# Designing a minibinder against a SinR family protein

A tryptophan on an exposed strand was the landmark of this site on a SinR family protein from Actinomycetes. Its backbone offered hydrogen bonds to a partner, with histidines nearby and a helix bearing glutamates, a lysine and another tryptophan alongside.

Target sequence: MTAYLVSYDLKAPGKNYDSLIKYLKSHTNWWHHLGSTWVIVTNLSATQLRDGIAEHADDNDKFLVVKSGGIGAWSGFSTEGSEWLRKQL

Starting minibinder, 88 residues: MSLSALKILKRVLKALKAILKSIKAEDTYEKKQKKAVKVLIKLAKKAIKTGDKNLVKEMIDTIDKAFKGQGTGAITKVEEDLEEILAQ

Backbone model:
Amino acid sequence: MTAYLVSYDLKAPGKNYDSLIKYLKSHTNWWHHLGSTWVIVTNLSATQLRDGIAEHADDNDKFLVVKSGGIGAWSGFSTEGSEWLRKQL
Amino acid sequence: MSLSALKILKRVLKALKAILKSIKAEDTYEKKQKKAVKVLIKLAKKAIKTGDKNLVKEMIDTIDKAFKGQGTGAITKVEEDLEEILAQ
């Protein structure tokens, strides 16, 4: 299992947004306590995850998938959001 | 409710029991999740017995509250199945 930070910039939100959200939530574990940034735990490679996201996005949309290095710092999340990050990053 | 909806609901009950076994309940959030899954199992059993679709709506609300902001694919599949029951 690998944790990825996923961030996107959707130019014209629409029907594809609902399908993208369902796709991101389909992975083993997911975390979404930021507007357009998730942490996704999956068996997929970064390339496979990017390609899956692209199926639910428009040509003008931007997205980034970065593997967690296991080290992070954060502020302002709930206790539950912070506990999740400590365990999964 | 229809026979197809009952079949889906029995599949949901089986999935919820598997999810319950997987929760370690070692922190406050995991304890909240375990409690929510136990509630879902009770609601699923009652919905199977009575055929009352309002219990399915209550299950969806329970999931939305307990898995707000973070969750698992297993719970997402359960919620999708419940939504399918309501769409019939």
């Amino acid at each position: 299992m690998t944790a990825y930070l996923v961030s996107y910039d959707l130019k014209a939100p629409g029907k594809n947004y609902d399908s993208l959200i369902k796709y991101l939530k389909s992975h083993t574990n997911w975390w979404h306590h930021l507007g357009s940034t998730w942490v996704i735990v999956t068996n997929l490679s970064a390339t496979q995850l990017r390609d899956g996201i692209a199926e639910h996005a428009d040509d003008n949309d931007k997205f980034l998938v970065v593997k967690s290095g296991g080290i992070g710092a954060w502020s302002g999340f709930s206790t539950e959001g912070s506990e999740w990050l400590r365990k999964q990053l | 409710m229809s026979l197809s909806a009952l079949k889906i609901l029995k599949r949901v009950l089986k999935a919820l029991k598997a999810i319950l076994k997987s929760i370690k309940a070692e922190d406050t959030y995991e304890k909240k999740q375990k409690k929510a899954v136990k509630v879902l199992i009770k609601l699923a059993k009652k919905a199977i017995k009575t055929g009352d679709k309002n219990l399915v709506k209550e299950m969806i609300d329970t999931i939305d509250k307990a898995f707000k902001g973070q969750g698992t694919g297993a719970i997402t599949k359960v919620e999708e199945d419940l939504e399918e029951i309501l769409a019939q």

All structures and binding outcomes here came from computation, and none was measured.

That tryptophan, target W30, paired backbone to backbone with binder G71. Binder G69 and G73 extended the pairing, while binder D27, Y29 and E30 met the target helix. Each round mutated the binder and compared the result with the baseline, the best design so far.

## Round 1: D to N at position 27

This loop mutation was predicted to boost binding greatly and became the baseline. D27 had formed a salt bridge with target K87 but sat against the like charge of target E83. Neutral N27 gave up the bridge and stayed against E83, which gained hydrogen bonds from binder T28 and the Y29 backbone. Relieving the repulsion probably outweighed the lost bridge.

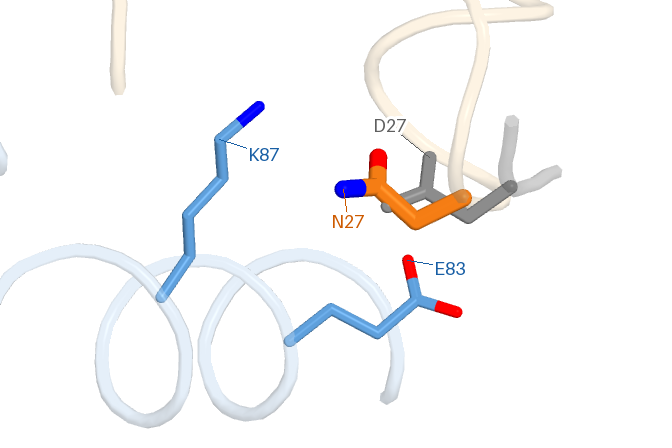
D to N at position 27 near target E83 and K87, with the old side chain gray, the new one orange and target residues blue. Here and below, any dashes link polar atoms that lie close in one sampled model; a bond that most other predictions lack is treated as absent in the text.

## Round 2: F to M at 67, G to S at 69, Q to M at 70, G to S at 73

This variant was expected to be a much weaker binder, and it could not be placed reliably on the target. Methionine could not reproduce Q70's side-chain hydrogen bonds to target H33 and the E80 backbone, and serines may have crowded the backbone pairing. No single mutation could be blamed.

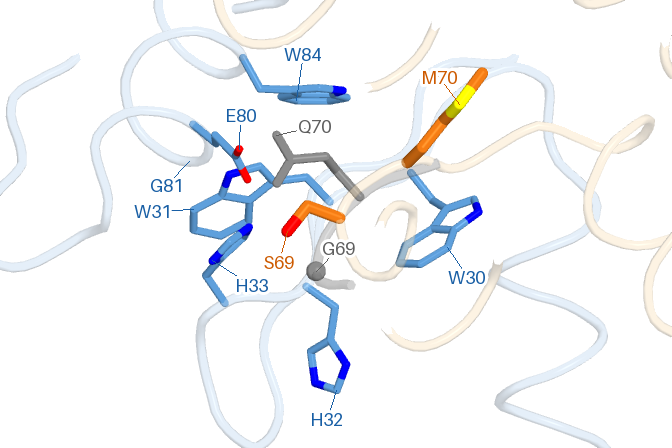
Q to M at 70 and G to S at 69, overlaid on the earlier pose near target W30, H32 and H33.

## Round 3: F to L at position 67

Leucine was predicted to impair binding severely. Both side chains, on the binder's third helix, only grazed target W30, although binder Y29 lost its packing against target E83 and W84. The contacts at 67 did not explain so large an effect.

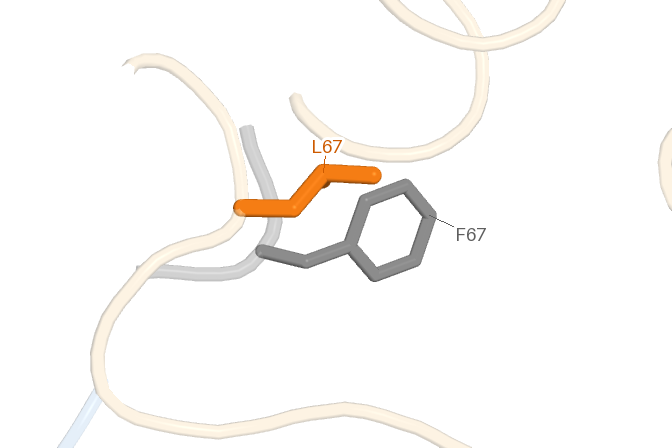
F to L at position 67, with no target residue near enough to draw.

## Round 4: T to N at 28, Y to Q at 29, T to E at 72, E to Q at 80

The predicted effect was strongly negative, with no dependable binding pose. Binder T28 and Y29 had both gripped target E83, whereas binder T72 and E80 were peripheral. Disturbing that grip was a plausible but untested cause.

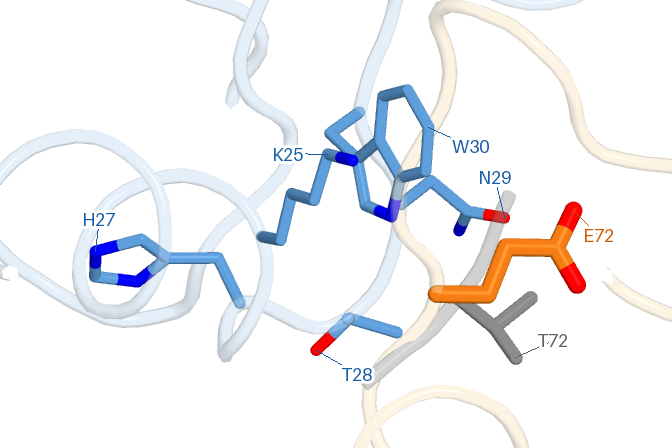
T to E at 72, overlaid on the earlier pose near target K25, H27, T28, N29 and W30.

## Round 5: G to P at position 69

Proline in this loop was predicted to diminish binding sharply. It kept the backbone pairing with target H32 but traded glycine's hydrogen bond to target H33 for packing. Binder Y29 also lost its backbone bond to target E83, suggesting that the rigid ring shifted the fit.

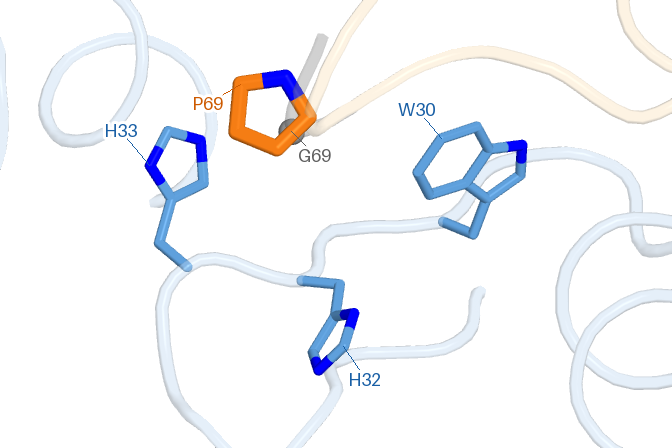
G to P at position 69 beside target W30, H32 and H33.

## Round 6: E to N at 30, K to P at 32, F to I at 67, K to S at 68

Together these were expected to give a far weaker binder. Salt bridges vanished between binder E30 and target K87 and between binder K32 and target E80, and binder N27 and T28 let go of target E83. Proline may also have distorted the binder's second helix, but the causes could not be separated.

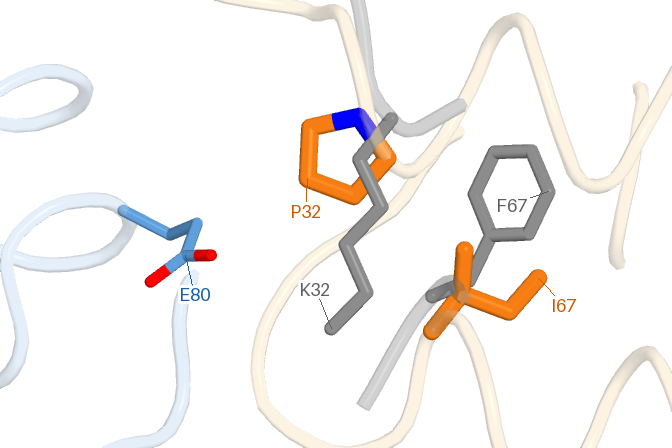
K to P at 32 and F to I at 67, with target E80.

## Round 7: N to S at 27, Y to F at 29, E to R at 30, Q to E at 70

This combination was predicted to impair binding heavily. S27 no longer rested on target E83, and R30 lost the bridge to target K87. F29 retained only packing on E83, while E70 lost target W31 and the E80 backbone. The damage may have been cumulative.

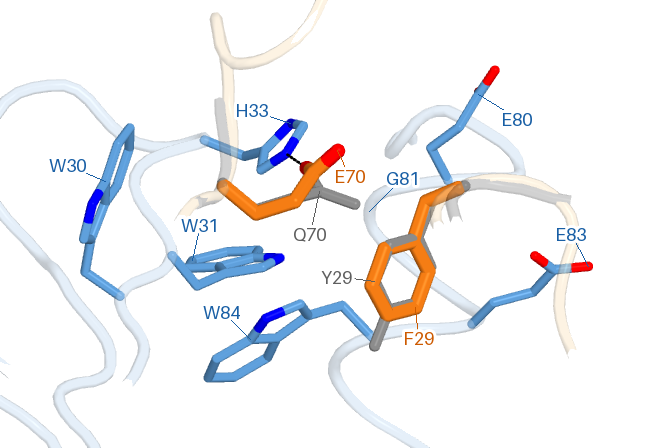
Q to E at 70 and Y to F at 29 among target W31, H33, E80, E83 and W84.

## Round 8: Q to Y at position 70

Tyrosine at this strand position had a large negative predicted effect. It lay against target W31 and W84 as glutamine had, but lost the hydrogen bonds to target H33 and the E80 backbone. Aromatic bulk apparently could not replace the amide's polar contacts.

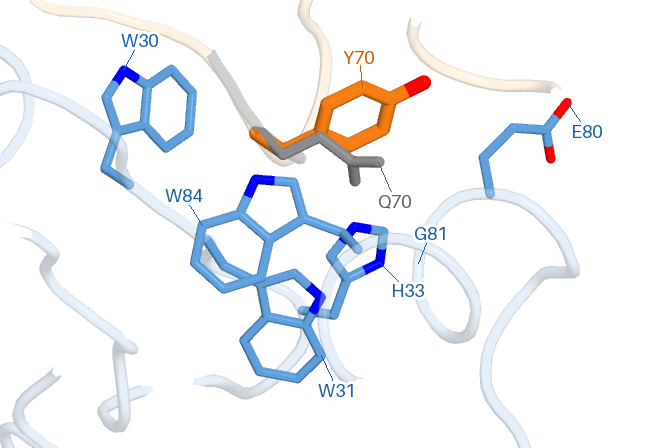
Q to Y at position 70 among target W31, H33, E80 and W84.

## Round 9: K to H at position 32

Histidine was predicted to leave binding essentially unchanged, and the baseline stayed. A hydrogen bond to target E80 replaced lysine's salt bridge, so either polar contact seemed adequate from this helix position.

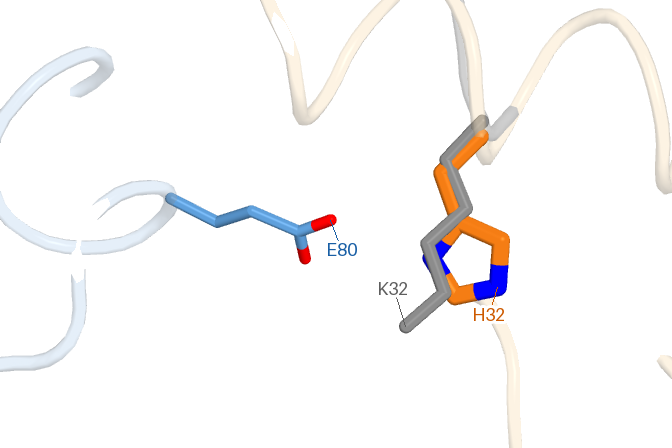
K to H at position 32 beside target E80.

## Round 10: G to F at position 69

The predicted effect of phenylalanine was neutral, so it was not adopted. Like proline, it kept the pairing with target H32 and exchanged the H33 hydrogen bond for packing, but without disturbing other contacts. The loop evidently had room for a large side chain.

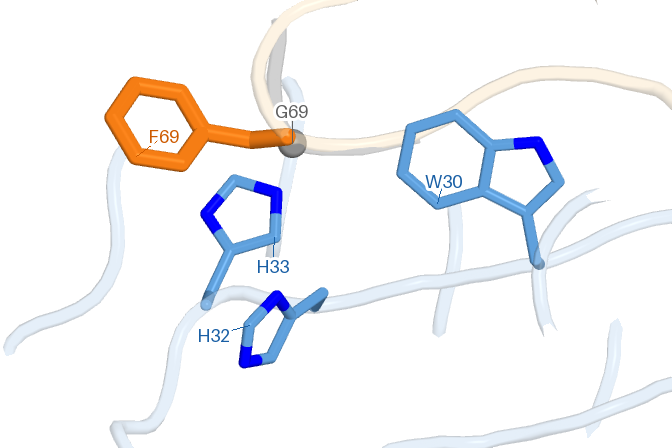
G to F at position 69 beside target W30, H32 and H33.

## Round 11: N to E at position 27

Glutamate was expected to make a far weaker binder, and no trustworthy pose emerged. It restored a negative charge where N27 had rested on target E83, supporting the repulsion inferred in round 1.

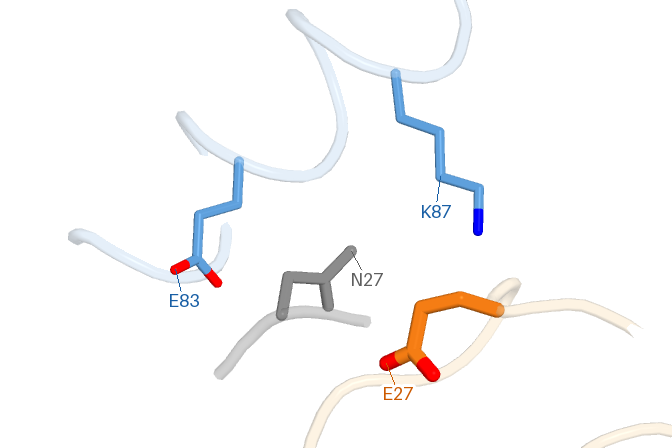
N to E at position 27, overlaid on the earlier pose near target E83 and K87.

## Round 12: T to S at 28, L to I at 43, F to Y at 67, G to F at 69

This set was predicted to improve binding, and all four mutations entered the baseline. S28 preserved threonine's hydrogen bonds to target E83, I43 made no lasting target contact, and Y67 only brushed target W30. F69 lay against target H33 but had been neutral alone, so the source of the gain remained unclear.

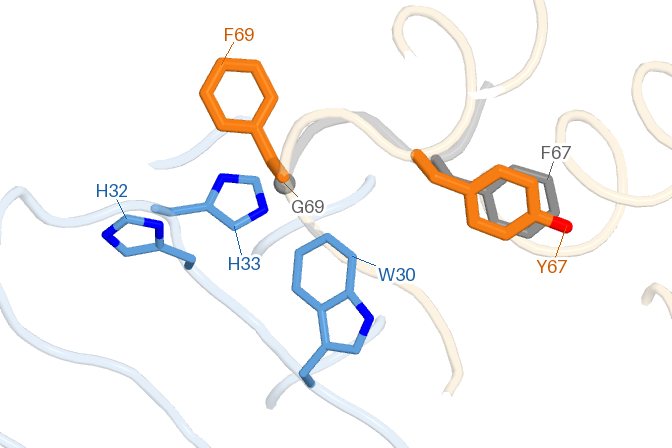
G to F at 69 and F to Y at 67, with target W30, H32 and H33.

## Round 13: F to L at position 69

Leucine was predicted to diminish binding. It kept phenylalanine's contacts with target H32 and H33, yet binder S28's hydrogen bonding moved from target E83 to E80, and Y29 stopped packing on E83. A flat ring may have seated the binder better than a branched chain.

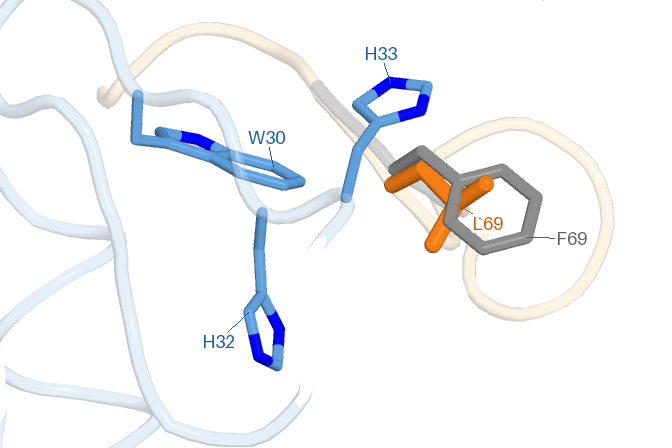
F to L at position 69 beside target W30, H32 and H33.

## Round 14: Y to Q at 29, F to L at 69, Q to M at 70, T to R at 72

A much weaker binder was expected from these mutations, and its placement was uncertain. They removed Y29's ring from the target helix and Q70's amide from target H33, and included the leucine that had fared poorly alone. Their individual shares were unknown.

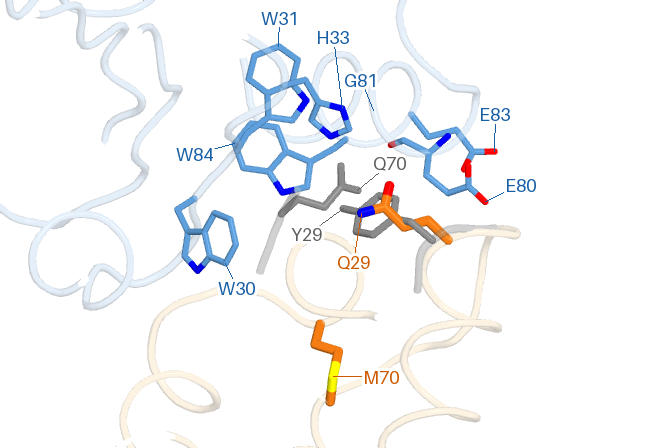
Q to M at 70 and Y to Q at 29, overlaid on the earlier pose near target W31, H33, E80, E83 and W84.

## Round 15: Q to T at position 70

Threonine was predicted to impair binding. It still touched target W31 and W84 but, probably being too short, missed the hydrogen bonds to target H33 and the E80 backbone. As with tyrosine, packing alone seemed insufficient.

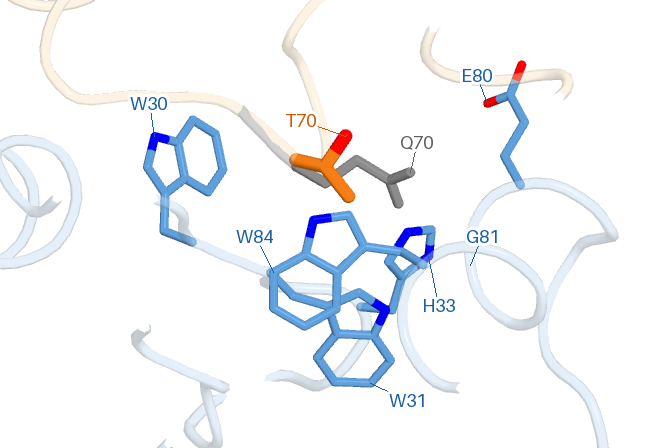
Q to T at position 70 among target W31, H33, E80 and W84.

## Round 16: Y to W at position 29

Tryptophan was predicted to boost binding and joined the baseline. It kept tyrosine's packing on target E80 and backbone bond to E83, but no longer packed on target E83 or W84. Binder S28's side chain switched its hydrogen bond from E83 to E80. The broader ring may have fitted better, though the contacts did not establish why.

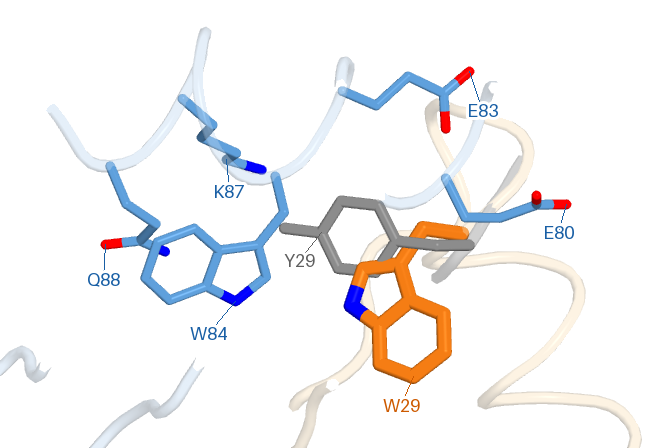
Y to W at position 29 near target E80, E83, W84 and K87.

## Round 17: N to G at 27, F to W at 69, G to N at 71, E to Y at 83

The predicted effect was strongly negative, and the baseline stood. W69 retained phenylalanine's contacts, and N71 added contact with target W30. However, G27 largely lost target E83, and binder Y83 gave up the salt bridge to target K22. Binder E30 also came near target E83's like charge. Any of these changes might have contributed.

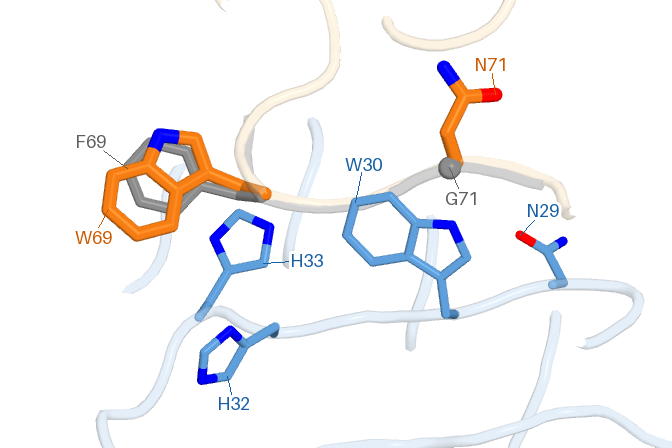
F to W at 69 and G to N at 71 beside target N29, W30, H32 and H33.

## The resulting design

The best design came from round 16, carrying N27, S28, W29, I43, Y67 and F69. It had a confidently modelled interface and was expected to be a far stronger binder than the start.

Final sequence: MSLSALKILKRVLKALKAILKSIKAENSWEKKQKKAVKVLIKIAKKAIKTGDKNLVKEMIDTIDKAYKFQGTGAITKVEEDLEEILAQ

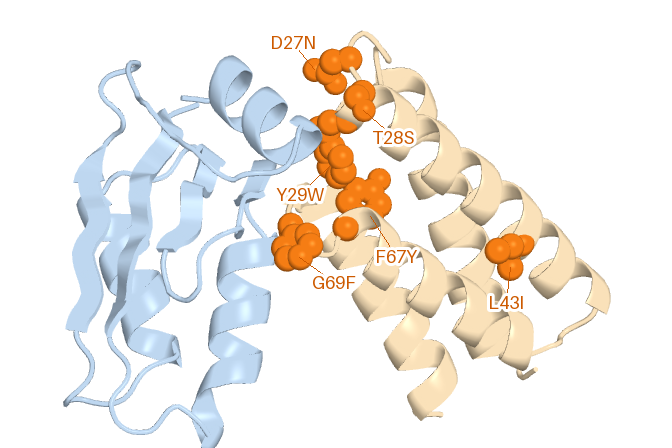
The final complex, with the target pale blue, the binder pale orange and side chains changed from the start as orange spheres.

## What this target wanted from a binder

The predictions favored backbone pairing from binder F69, G71 and G73 to target H32, W30, H27 and T28. Binder position 70 did best as glutamine, which combined packing on target W31 and W84 with hydrogen bonds to H33 and the E80 backbone. Position 69 accepted glycine or phenylalanine, and the best designs kept an aromatic ring at 67.

Against the target helix, the predictions favored neutral asparagine at binder position 27, a small hydroxyl side chain at 28 and tryptophan at 29. Position 32 tolerated lysine or histidine. Salt bridges from binder E30 to target K87 and from binder E83 to target K22 persisted in the best design, though neither was tested alone.

The choices to avoid, by these predictions, were an acidic side chain at binder position 27, leucine at 67, proline or leucine at 69, and any replacement at 70 that sacrificed glutamine's hydrogen bonds.